# Reshaping a nanobody against a DUF1127 protein

The surface this nanobody covered is mostly helical, with acidic side chains lying beside a hydrophobic patch of leucine, isoleucine and valine. It belongs to a DUF1127 domain-containing protein from Roseobacteraceae. Every structure and binding effect described here was inferred by computation, and none was observed in an experiment.

Target sequence: MAHALSNTSIGFGPNSSVSKLVTAFKTARARRAIFAQTYSELASLNDRELADIGVARSNIRAIAKKHAESAL

Starting nanobody: QVQLQESGGGLVQAGGSLRLSCAAAGRTDSISRIGWFRQAPGKEREFVGTMFWSTGFMYYADSVKGRFIISRDNAKNTVYLQMNSLKPEDTAVYYCAAVIRRPGSSDSERYWGQGTQVTVSS

Numbering is sequential along each chain, with no antibody scheme applied. Each trial made substitutions in the best nanobody so far, called the reference, and was compared with it.

## Trial 1: F57L + E109D + R110Q

Given F57L + E109D + R110Q, the variant was expected to roughly equal the starting design in binding. In CDR2, leucine kept phenylalanine's contacts with the target's T38, L42, I63 and H67. In CDR3, position 109 stayed out of the interface, while Q110 gave up a salt bridge to the target's D52. New contacts from the binder's F52 and T55 may have compensated. The reference was unchanged.

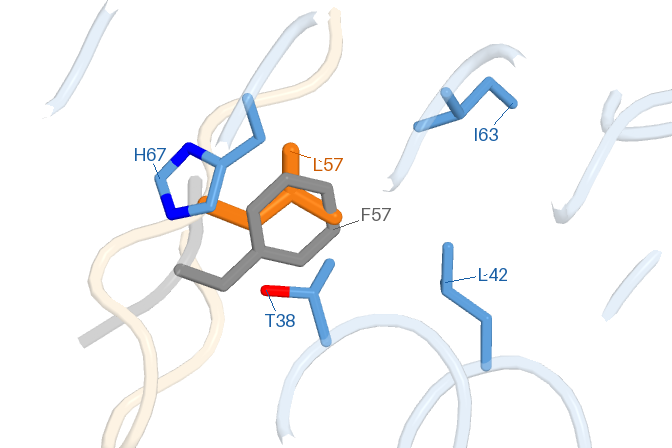
F57L beside target residues T38, L42, I63 and H67, with the old side chain gray, the new one orange and the target blue. Each close-up shows one of several predicted models, with close polar atoms joined by dashes; only those that persist from model to model count as bonds in the text.

## Trial 2: R33K

Introduced into the reference, R33K produced a predicted loss in binding. This CDR1 position still formed a salt bridge with the target's E49, so the contacts leave the loss unexplained. Arginine's broad guanidinium group may hold a carboxylate better than lysine's single amine.

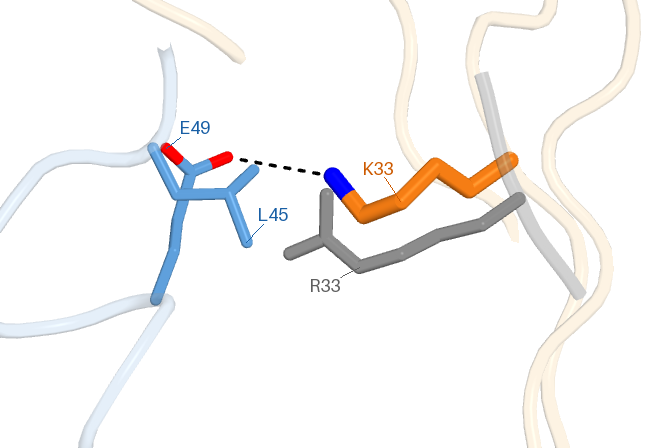
R33K with target residues L45 and E49.

## Trial 3: Y59V

Y59V rendered the binder less potent in the prediction. The CDR2 tyrosine had rested against the target's V55 and I63, whereas valine touched only I53. It was probably too short to cover the same hydrophobic surface.

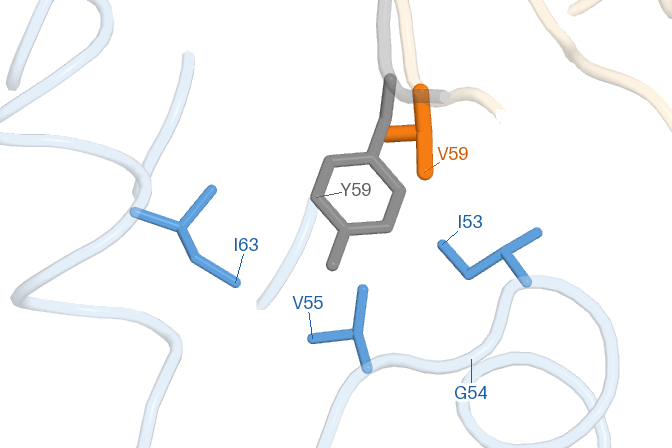
Y59V with target residues I53, G54, V55 and I63.

## Trial 4: R101I

The binder bearing R101I was predicted to engage the target less tightly than the reference. This CDR3 arginine had supplied a second salt bridge to the target's E49. Isoleucine, shorter and uncharged, found no lasting contact to replace it.

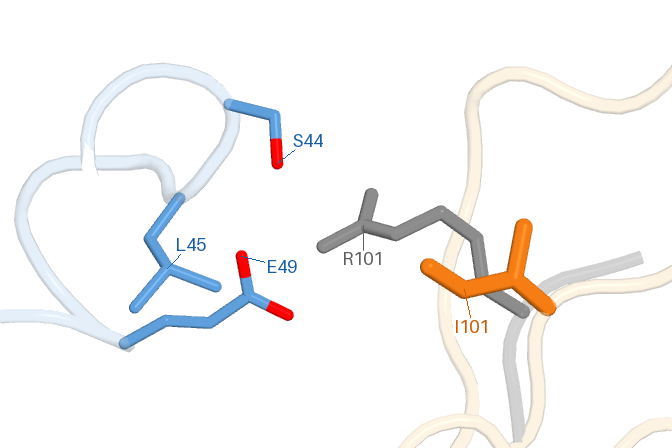
R101I with target residues S44, L45 and E49.

## Trial 5: R110D

Given R110D, the variant was expected to surpass the reference. Reversing this CDR3 charge traded a salt bridge with the target's D52 for one with its R48. The binder's S108 also gained a hydrogen bond to R48, and its R33 settled against E49. These gains apparently outweighed having the aspartate near the similarly charged D52. The variant became the reference.

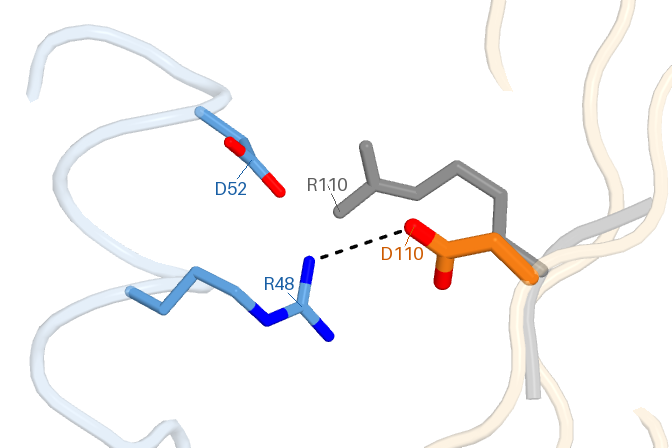
R110D with target residues R48 and D52.

## Trial 6: S108D

S108D produced a large predicted loss in binding. The CDR3 serine had hydrogen-bonded to the target's R48 and E49, and the variant could not be placed reliably on the target. A carboxylate might suit R48, but it would probably repel E49.

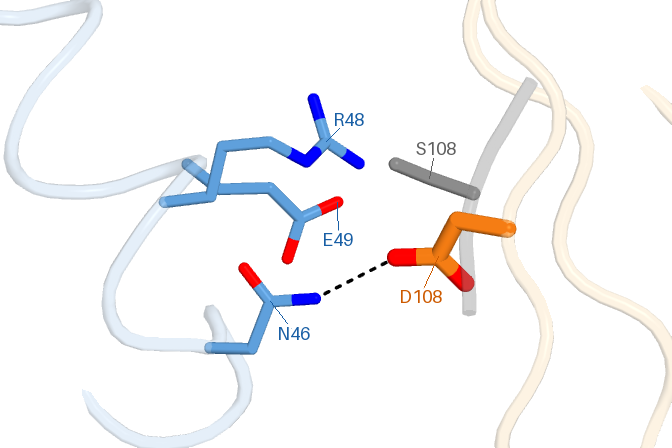
S108D with target residues N46, R48 and E49.

## Trial 7: F57L

F57L, this time alone, rendered the binder far less potent in the model. Leucine still touched the target's T38, L42 and H67, but the binder's R101 and S106 lost hydrogen bonds to the target's S44 and N46. The smaller side chain may have shifted the fit. Its tolerance in trial 1 seems to have depended on the surrounding sequence.

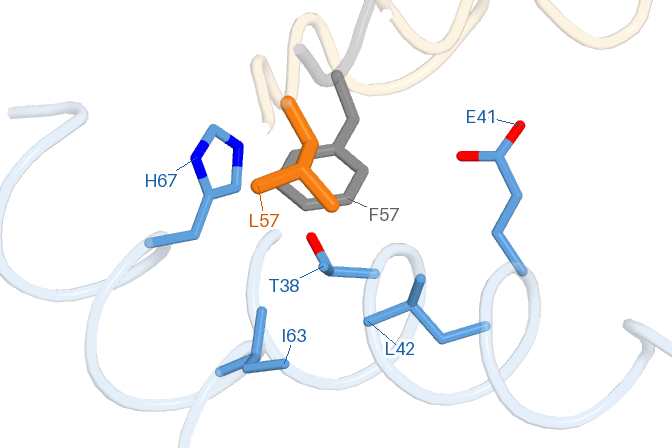
F57L with target residues T38, E41, L42, I63 and H67.

## Trial 8: R33H + F52N + S108N

The binder bearing R33H + F52N + S108N was predicted to engage the target far less tightly than the reference. No dependable binding pose emerged. The substitutions removed R33's salt bridge to the target's E49, replaced the CDR2 ring lying against its E41, L42 and L45, and altered the serine bonded to its R48 and E49. Any of them could have contributed.

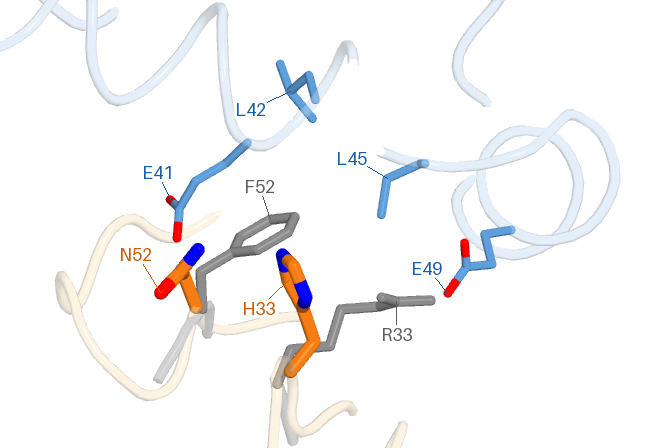
F52N and R33H laid onto the earlier design's pose, with target residues E41, L42, L45 and E49.

## Trial 9: W53L

Given W53L, the variant was expected to about match the reference. Although it sits in CDR2, neither tryptophan nor leucine made a persistent contact with the target. Tryptophan stayed.

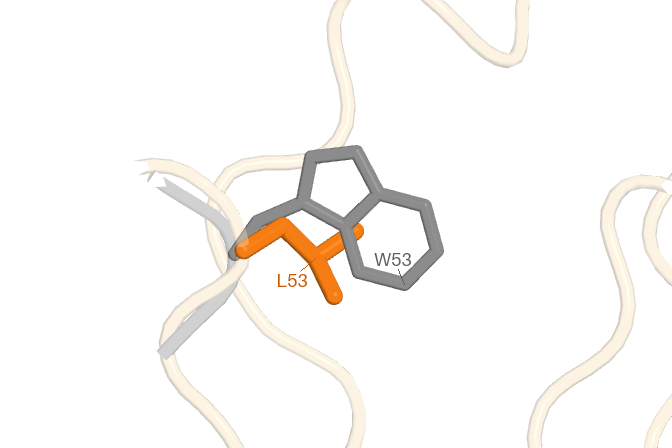
W53L, with no target residue close enough to be drawn.

## Trial 10: S54R + V99T + S106T

Together, S54R + V99T + S106T produced a predicted gain in binding. In CDR2, R54 turned a hydrogen bond with the target's E41 into a salt bridge. In CDR3, position 99 still only grazed the target's E49, and 106 kept its backbone hydrogen bond to N46. The binder's R101 lost its bond to the target's S44 backbone. The new charge pair is a plausible contributor, but no substitution was tested alone. All three entered the reference.

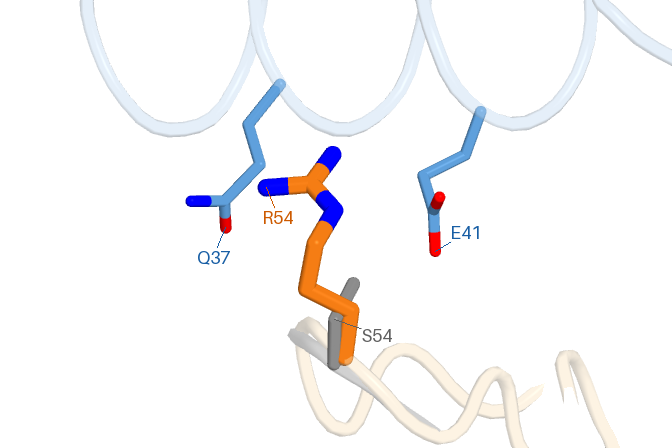
S54R with target residues Q37 and E41.

## Trial 11: F57M + T99R + S108P

F57M + T99R + S108P rendered the binder much less potent in the prediction. Methionine kept the ring's target partners, and R99 added a salt bridge to the target's E49. Proline, which has neither a hydroxyl nor a backbone NH, lost serine's hydrogen bonds to the target's R48 and E49. Packing also shifted elsewhere, so the cause cannot be isolated, but an extra salt bridge did not rescue the combination.

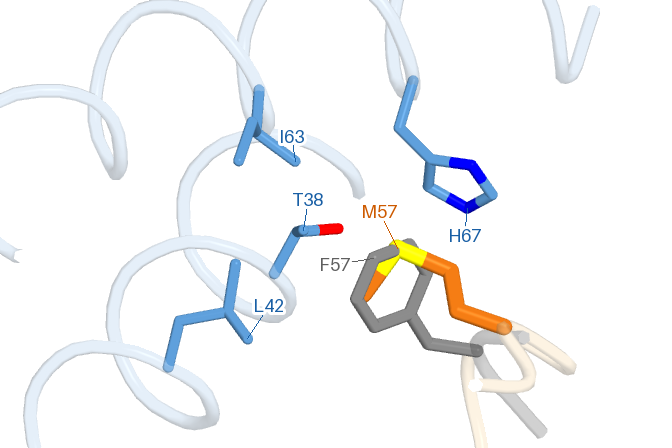
F57M with target residues T38, L42, I63 and H67.

## Trial 12: T55S

The binder bearing T55S was predicted to engage the target about as tightly as the reference. At this CDR2 position, serine kept the contact with the target's Q37 and the hydrogen bond to E41. Losing threonine's packing against E41 seemed to cost little. Threonine stayed.

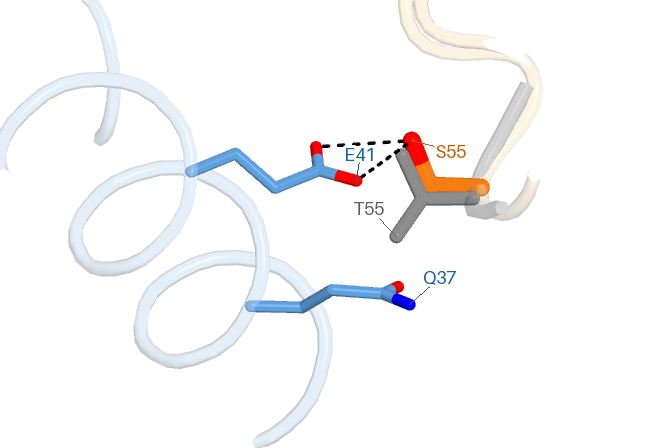
T55S with target residues Q37 and E41.

## Trial 13: R33H

Given R33H, the variant was expected to fall short of the reference. Histidine still lay against the target's E49 but formed no salt bridge, consistent with a shorter, mostly neutral side chain. The binder's D107 also lost a hydrogen bond to the target's N46.

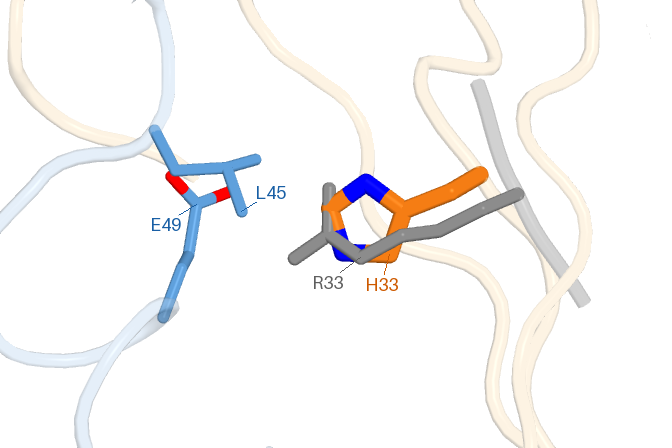
R33H with target residues L45 and E49.

## Trial 14: T106F + S108Y + D110T

Introduced into the reference, T106F + S108Y + D110T produced a predicted loss in binding. F106 lost the backbone bond to the target's N46, Y108 leaned on E49 in place of serine's hydrogen bonds, and T110 dropped the salt bridge to R48. Removing the repulsion near the target's D52 apparently could not offset this loss of CDR3's polar network.

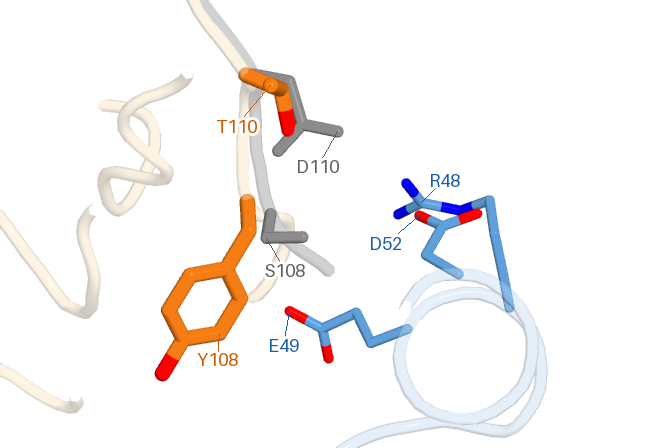
S108Y and D110T with target residues R48, E49 and D52.

## Trial 15: R33Y

R33Y rendered the binder far less potent in the model. Tyrosine rested against the target's L45 and abandoned E49. Alongside the lysine and histidine results, this suggests that the position needs both arginine's charge and its shape.

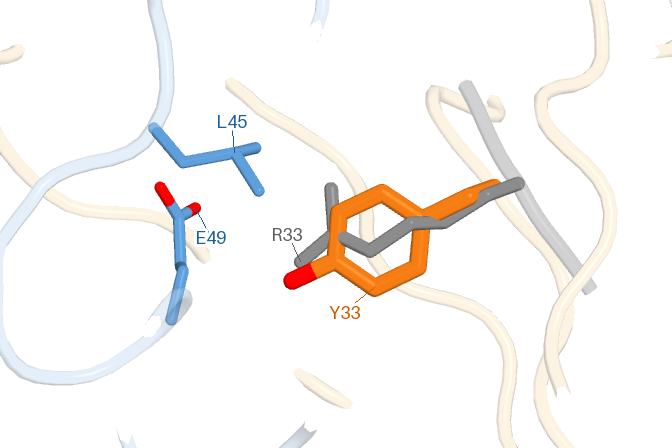
R33Y with target residues L45 and E49.

## Trial 16: Y59N + S108G + D110E

The binder bearing Y59N + S108G + D110E was predicted to engage the target much less tightly than the reference. N59 exchanged hydrophobic contact with the target's V55 and I63 for hydrogen bonds to the backbone of I53 and G54. G108 had only a backbone bond to the target's E49, while E110 preserved the salt bridge to R48. The lost ring and serine hydroxyl are likely suspects, though their effects cannot be separated.

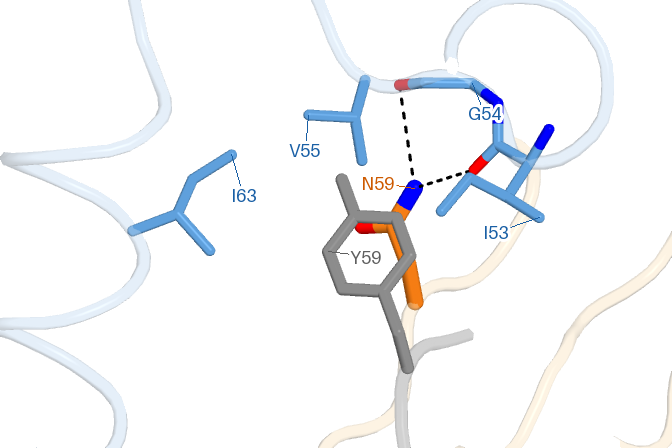
Y59N with target residues I53, G54, V55 and I63.

## Trial 17: T55I

Given T55I, the variant was expected to bind better than the reference. Isoleucine gave up the hydrogen bond to the target's E41 but stayed in contact with Q37 and E41. Its larger nonpolar side chain may cover their methylene groups better, with the binder's R54 already pairing with E41's charge. This variant became the reference.

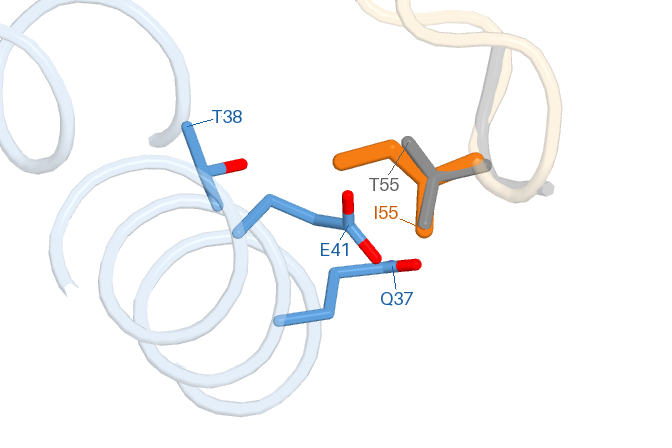
T55I with target residues Q37, T38 and E41.

## Trial 18: S30A

S30A produced essentially no net change in predicted binding. This CDR1 position had no regular contact with the target before or after. Serine stayed.

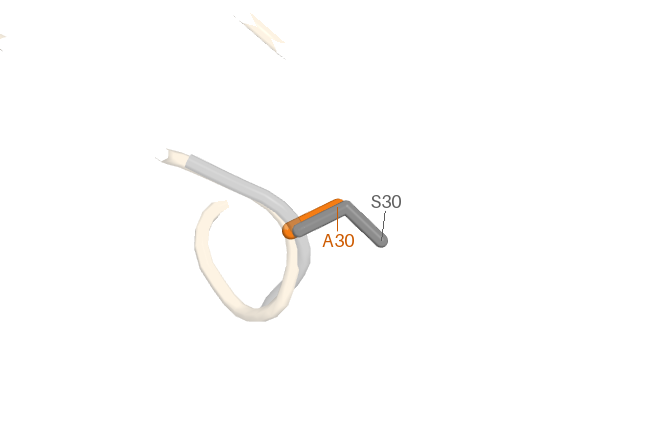
S30A, with no target residue close enough to be drawn.

## Trial 19: F52Y

F52Y rendered the binder far less potent in the prediction. Phenylalanine had nestled against the target's E41, L42 and L45, and the tyrosine variant yielded no trustworthy pose. The added hydroxyl may have been crowded, or buried without a partner.

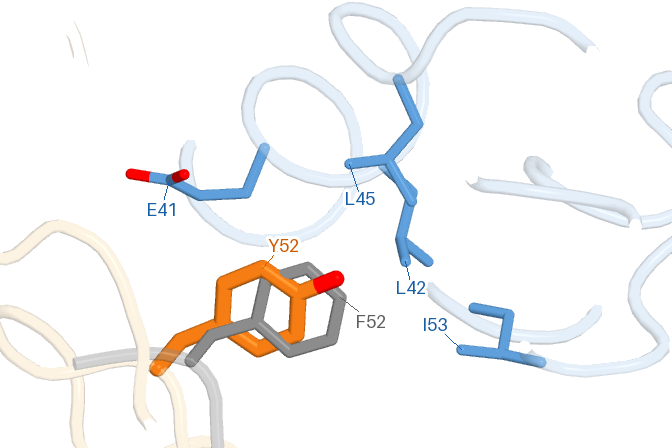
F52Y with target residues E41, L42, L45 and I53.

## The resulting design

The best design came from trial 17 and carried S54R + T55I + V99T + S106T + R110D. It was predicted to bind far better than the start, with a confidently modelled interface.

Final nanobody: QVQLQESGGGLVQAGGSLRLSCAAAGRTDSISRIGWFRQAPGKEREFVGTMFWRIGFMYYADSVKGRFIISRDNAKNTVYLQMNSLKPEDTAVYYCAATIRRPGSTDSEDYWGQGTQVTVSS

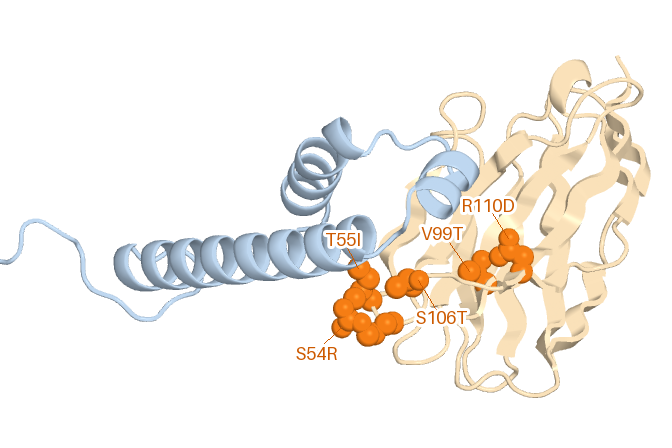
The final complex, with the target pale blue, the binder pale orange and side chains that differ from the start as orange spheres.

## What this target wants from a binder

The predictions favor aromatic rings over the target's hydrophobic patch: the binder's F52 against L42 and L45, F57 against T38, L42, I63 and H67, and Y59 against V55 and I63. Framework residue F47 also touched the target's I53 but was never varied. At binder position 55, isoleucine was preferred beside the target's Q37 and E41.

Around that patch, the predictions favor matched charges. The binder's R33 and R101 paired with the target's E49, and R54, introduced only in combination, paired with E41. The target's R48 was met by the binder's D107 and D110, while the small hydroxyl-bearing S108 bonded to both R48 and E49.

They argue against shrinking the rings at binder positions 57 and 59, adding a hydroxyl at 52, replacing R33 or R101, and putting an acid at 108. Every variant that replaced S108 was predicted to bind worse, though only aspartate was tried alone. Binder positions 30 and 53, off the interface, tolerated the substitutions tried.